The target is a VOC family protein from Bacteria, whose sequence may be one domain of the whole: MKRNLQYEFHHFGIPLQDGRCEGTFSEKAGMLTSDNPGKFKVQWHRFTDDSPLHPLLKTVPHVAFKVDNLSAAIRDEDIILGPYEPIDDYFVAVINDAGVPIELIQTTLTDEELWERARTGKGSLYRK
The binder is a 63-residue minibinder, and the design we start from reads: SKREKEKEELERKLKELKEELEALKKELKDADGEEKEEIKDEIADAKVYISVTEDKLDRVENN
The structures discussed here, and the verdict on whether each change helps or hurts binding, are computer predictions that no experiment has checked.

What's the likely effect of K to H at position 56 of the binder? Likely a large loss in binding. K56 sits toward the end of the binder's second helix, where its positive charge forms a salt bridge with the target's E85. With H56, the model no longer settles on a placement it can trust. A plausible reason is charge: histidine is mostly neutral near neutral pH, so it is a poor stand-in for lysine opposite an acid. The mutation is dropped.

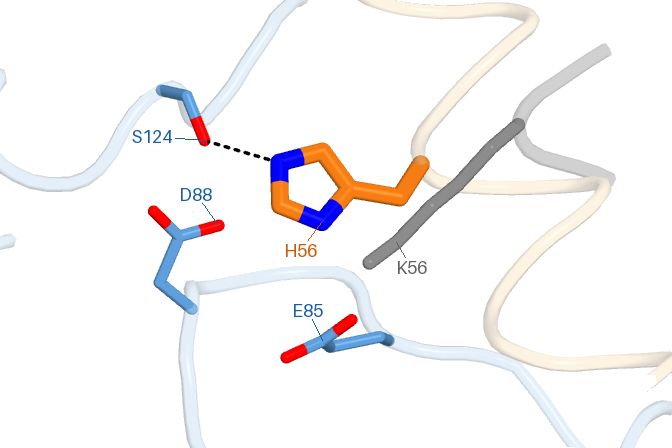
K56H in close-up, with the old side chain in gray, the new one in orange and the target's E85, D88 and S124 in blue. Only one of the repeated predictions is pictured each time, with dashes for its possible hydrogen bonds; the text counts only contacts that most of the models share.

Up, down, or flat: predicted binding after D to E at position 58? Flat. This residue is two places further along the same helix, and in the working design D58 makes a salt bridge with the target's K28. E58 makes the same salt bridge. Aspartate and glutamate carry the same negative charge and differ by one carbon in length, which probably explains why so little changes. The working design keeps D58.

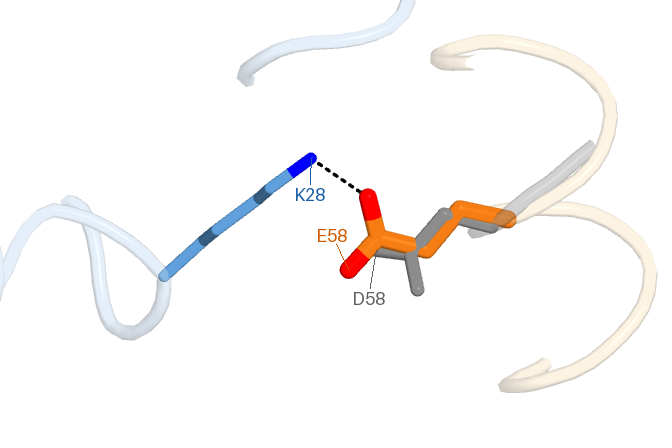
The D58E mutation beside the target's K28.

Give me a call on D to P at position 45: keep, cut, or indifferent? Cut; binding is predicted to worsen by a wide margin. D45 lies in the middle of the second helix and hydrogen-bonds to the target's S71. Put proline there and the predicted complex loses its definition. Proline has no acid group to offer S71, and it is also a well-known helix breaker, so the damage may reach well beyond this one contact. D45 stays for now.

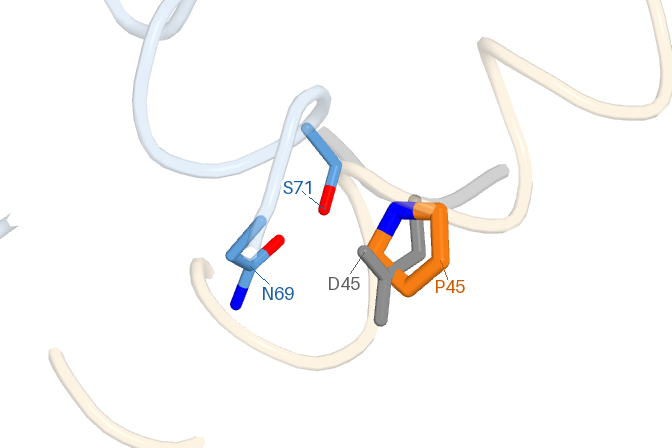
The D45P mutation, with the target's N69 and S71.

Is binding impaired by V to M at position 48? Not at all; the prediction is a large enhancement. V48, also mid-helix, touches the target's S71 and P83. M48 keeps both and reaches L70 and F91 as well, while its neighbor Y49 now packs against F91 too. The likely reason is size: methionine is longer than valine and just as much at home among nonpolar neighbors. M48 is carried forward, and every later variant is built with it.

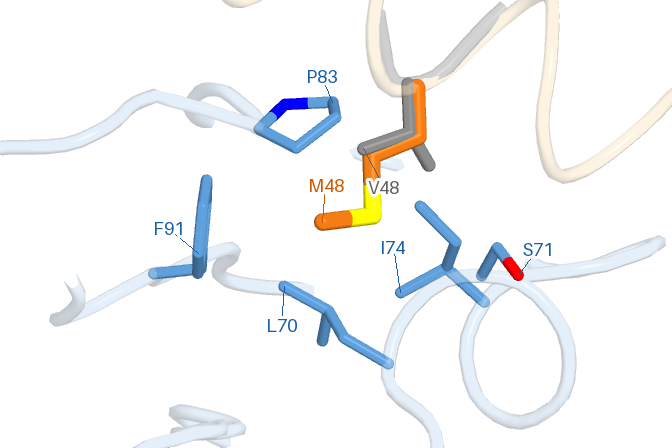
The V48M mutation among the target's L70, S71, I74, P83 and F91.

What's the likely effect of E to A at position 38? Likely no real change. E38 is on the second helix, but it has no lasting contact with the target, and neither does A38. A charged side chain is swapped for a tiny one and the prediction hardly notices, presumably because nothing on the target depends on it. E38 remains.

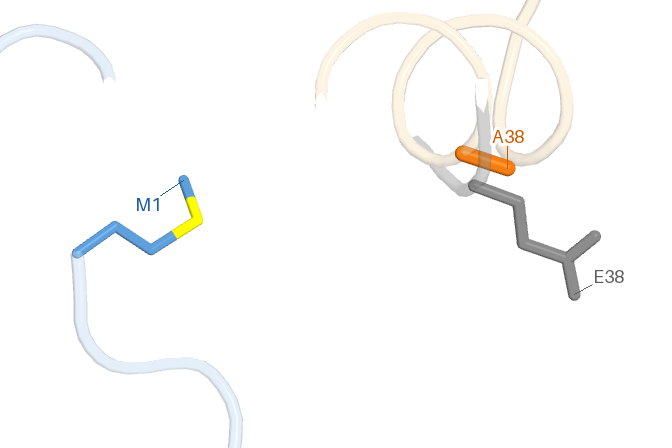
The E38A mutation, with the target's M1 shown.

Up, down, or flat: predicted binding after S to D at position 51? Down, and steeply. S51 rests against the target's P83, and its side chain hydrogen-bonds to that residue's backbone. With D51, no dependable arrangement of the two proteins emerges. Aspartate is larger than serine and negatively charged, and either difference could spoil a contact this close. The working design holds on to S51.

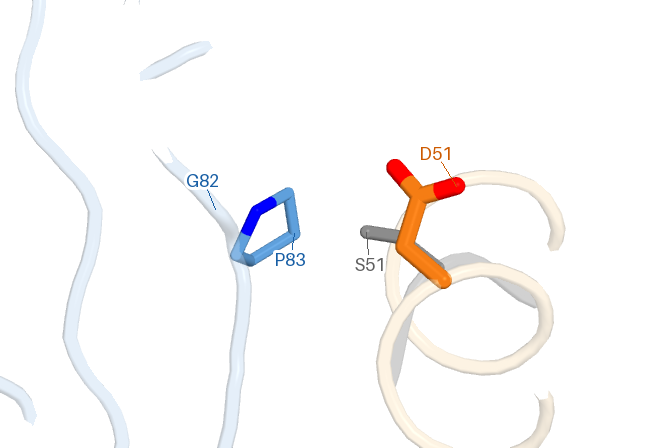
The S51D mutation at the target's G82 and P83.

Give me a call on M to L at position 48, the site that has just changed: keep, cut, or indifferent? Cut; binding is predicted to worsen, though not drastically. L48 still packs against the target's L70, S71 and P83, but it gives up F91. Leucine is as greasy as methionine, so the trouble is more likely one of shape and reach than of polarity. M48 stays.

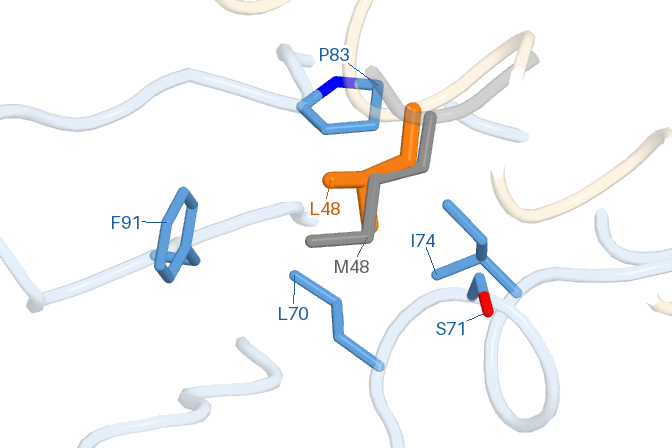
The M48L mutation, with the target's L70, S71, I74, P83 and F91.

Is binding impaired by E to D at position 42? No, the prediction is that it's preserved. E42 is another second-helix residue without a stable partner on the target, and D42 doesn't find one either. The charge is the same and the side chain a little shorter, so there is little reason to expect a difference. E42 is retained.

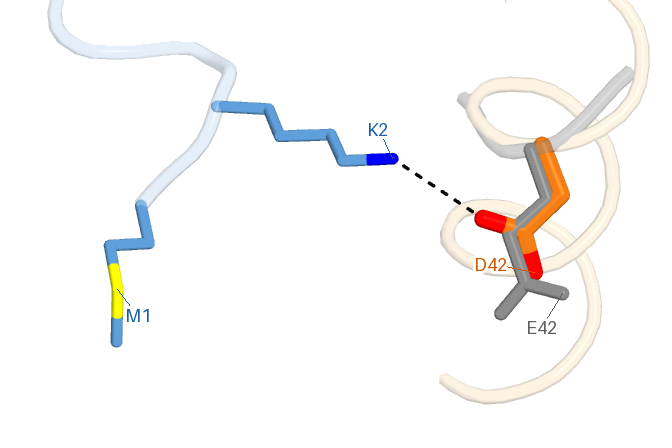
The E42D mutation near the target's M1 and K2.

That was a gentle swap, so what's the likely effect of a harsher one, E to R at position 42? Likely no real change. Here the charge flips from negative to positive, yet R42 makes no lasting contact with the target, just like E42 before it. Taken together, the two variants suggest that this position sits outside the working part of the interface. E42 stays once more.

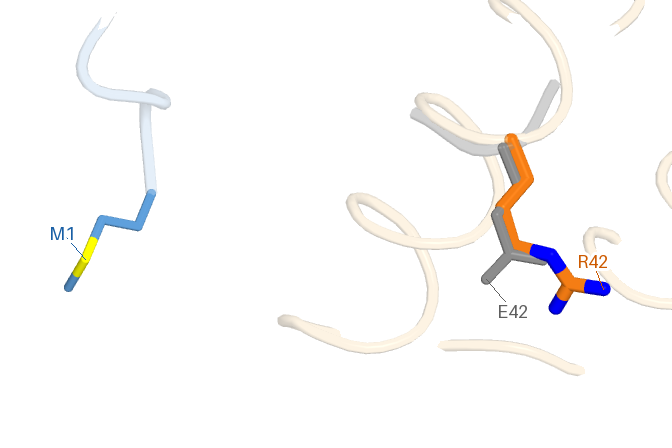
The E42R mutation, drawn with the target's M1.

Up, down, or flat: predicted binding after A to V at position 44? Down, by a large margin. Now look at the contacts, because they don't tell you why. A44 packs against the target's S71 and R75, and V44 does the same. There are even new touches nearby, D45 against S71 and V52 against P83. Valine is bulkier than alanine, so crowding is a fair suspicion, but the contacts alone can't confirm it. A44 is kept.

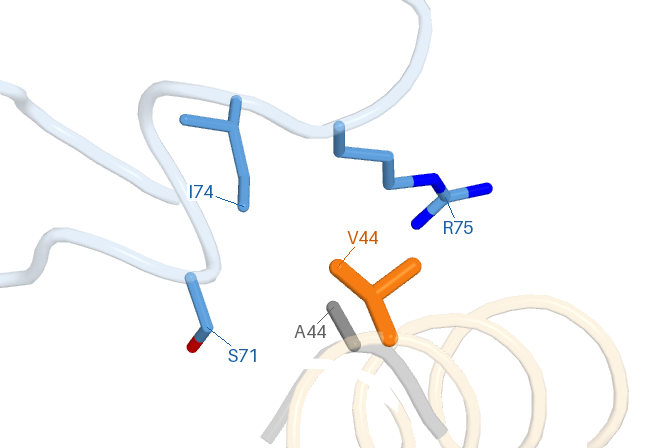
The A44V mutation against the target's S71, I74 and R75.

Give me a call on D to E at position 45, where proline has already been tried: keep, cut, or indifferent? Keep; binding is predicted to improve. The surprise is that the contact looks weaker. D45 hydrogen-bonds to the target's S71, whereas E45 only grazes it. The listed contacts therefore don't account for the gain. What we can say is that glutamate preserves the negative charge and, unlike proline, is comfortable in a helix. E45 joins M48 in the working design.

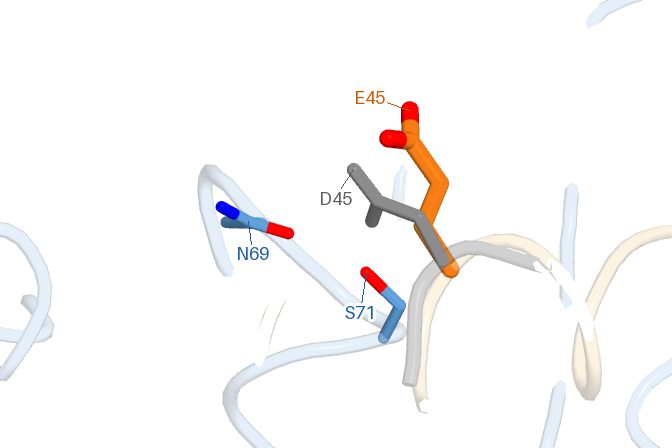
The D45E mutation, with the target's N69 and S71.

Is binding impaired by R to W at position 59? Not at all; it's predicted to be enhanced. Near the end of the second helix, R59 packs on the target's S124 and hydrogen-bonds to its backbone, but it also sits close to K28, another positive charge. W59 packs on K28, L125 and Y126, and its side chain hydrogen-bonds to the backbone of L125. The binder's V60 now touches L125 as well. There is a price: the salt bridges from the binder's E6 to the target's R127 and from D58 to K28 disappear. The probable benefit is a broad aromatic surface in place of a charge that K28 would repel. W59 is carried forward with M48 and E45.

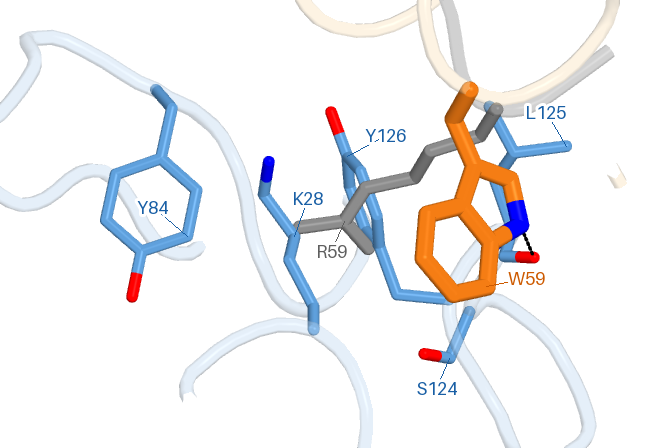
The R59W mutation, with the target's K28, Y84, S124, L125 and Y126.

If an aromatic works there, what's the likely effect of M to F at position 48? Likely a loss in binding, of moderate size. F48 touches the same four target residues as M48: L70, S71, P83 and F91. But the binder shifts on the target. The D58 salt bridge to K28 returns, while Y49 loses F91, D55 loses its hydrogen bond to Y126, and W59 no longer packs on K28. Phenylalanine is rigid where methionine is flexible, so it may fit only by moving its neighbors. M48 stays.

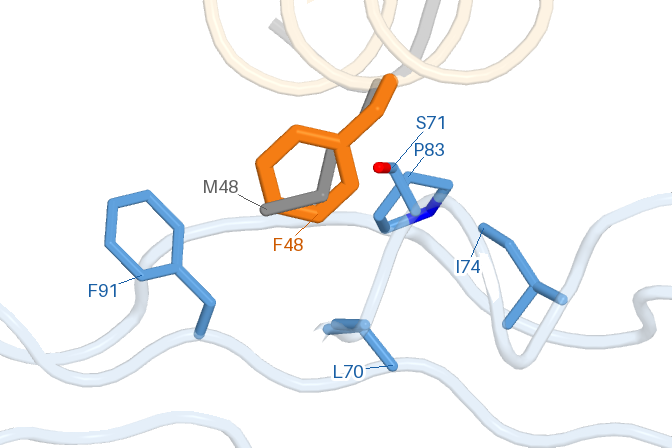
The M48F mutation among the target's L70, S71, I74, P83 and F91.

Up, down, or flat: predicted binding after D to S at position 41? Down, very clearly. D41 is in the earlier part of the second helix and makes a salt bridge with the target's R75. With S41 the model can't place the binder convincingly. Serine is polar but carries no charge, so it probably can't replace what R75 loses. D41 remains.

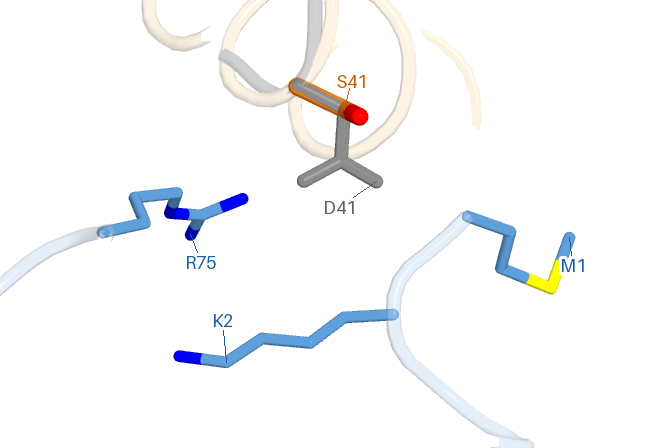
The D41S mutation laid onto the earlier design's pose, with the target's M1, K2 and R75.

Would a greasy residue do better there? Give me a call on D to L at position 41: keep, cut, or indifferent? Cut; binding is again predicted to worsen greatly. The salt bridge from D41 to the target's R75 has no replacement, and the predicted pose can't be relied on. Serine and leucine have little in common except the missing negative charge, which makes that charge the likeliest thing that matters. The working design keeps D41.

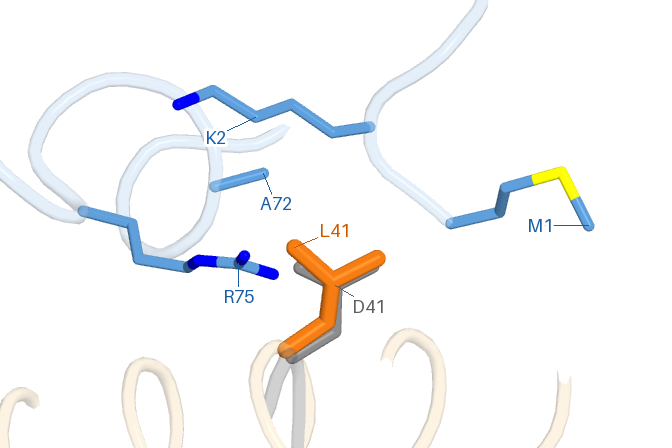
The D41L mutation laid onto the earlier design's pose, with the target's M1, K2, A72 and R75.

Is binding impaired by M to N at position 48? Yes, severely impaired, by prediction. M48 packs among the target's L70, S71, P83 and F91, and with N48 the model finds no convincing way to dock the binder. Asparagine is short and polar, so it is likely a poor match for neighbors that are mostly nonpolar. M48 holds its place.

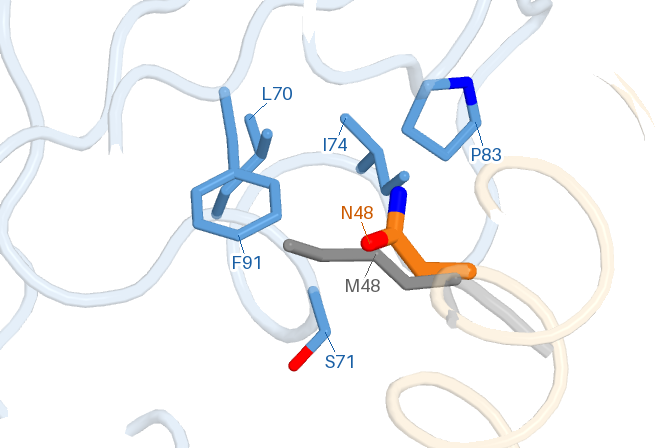
The M48N mutation laid onto the earlier design's pose, with the target's L70, S71, I74, P83 and F91.

What's the likely effect of K to E at position 56? Likely a large loss in binding. K56 packs on the target's E85 and L125 and makes a salt bridge with E85. E56 sets a negative charge beside another one. The harm spreads, too: D55 loses its hydrogen bond to Y126, and W59 loses both its packing on L125 and its hydrogen bond to that residue's backbone. Repulsion between like charges is the natural explanation. K56 stays.

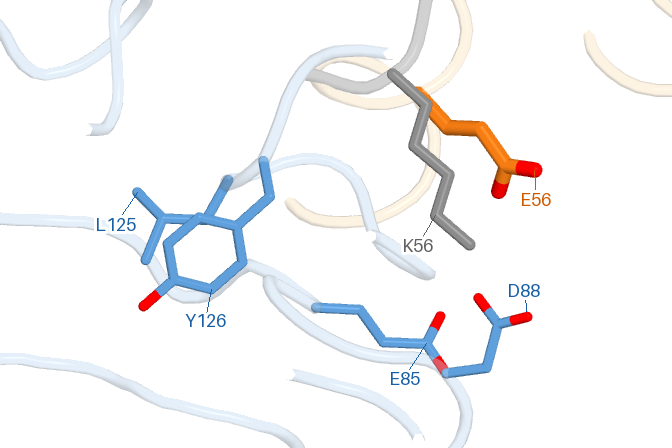
The K56E mutation, with the target's E85, D88, L125 and Y126.

So the best design overall is the starting one with three mutations, V48M, D45E and R59W, and it is predicted to bind far better than the start: SKREKEKEELERKLKELKEELEALKKELKDADGEEKEEIKDEIAEAKMYISVTEDKLDWVENN

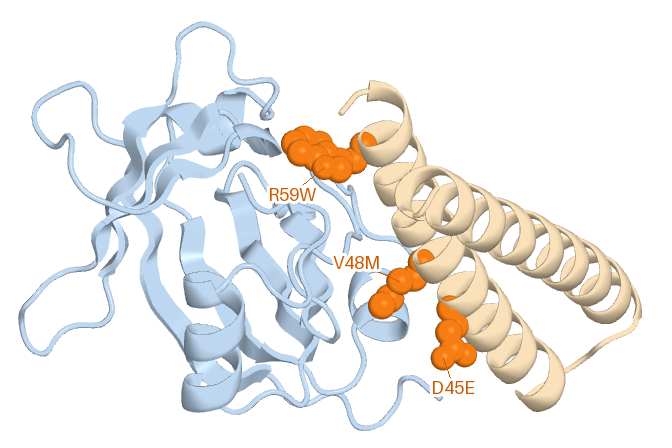
The whole final complex, with the target in pale blue, the binder in pale orange and the side chains that differ from the start as orange spheres.

What, then, does this target want from a binder? The predictions favor one helix whose charges answer the target's own. Position 41 should be negative, facing R75, since neither a polar nor a greasy substitute is tolerated. Position 56 should be a lysine facing E85, not a histidine and certainly not an acid. Between them, position 48 wants a long, flexible, nonpolar side chain against L70, S71, P83 and F91. Methionine does best of the five residues seen there; valine, leucine and phenylalanine trail it, and asparagine fails.

Keep position 44 small and position 51 a serine, although each rests on a single substitution. At position 45, favor glutamate over aspartate and avoid proline, while admitting that the contacts don't explain glutamate's edge. At position 59, a tryptophan that packs on K28, L125 and Y126 is preferred to an arginine close to K28.

Positions 38 and 42 look free to vary, and position 58 accepts either acid, at least in the backgrounds tried. E37, K40, V52 and D55 also touch the target in the final model, but no variant changes them, so their importance remains an open question.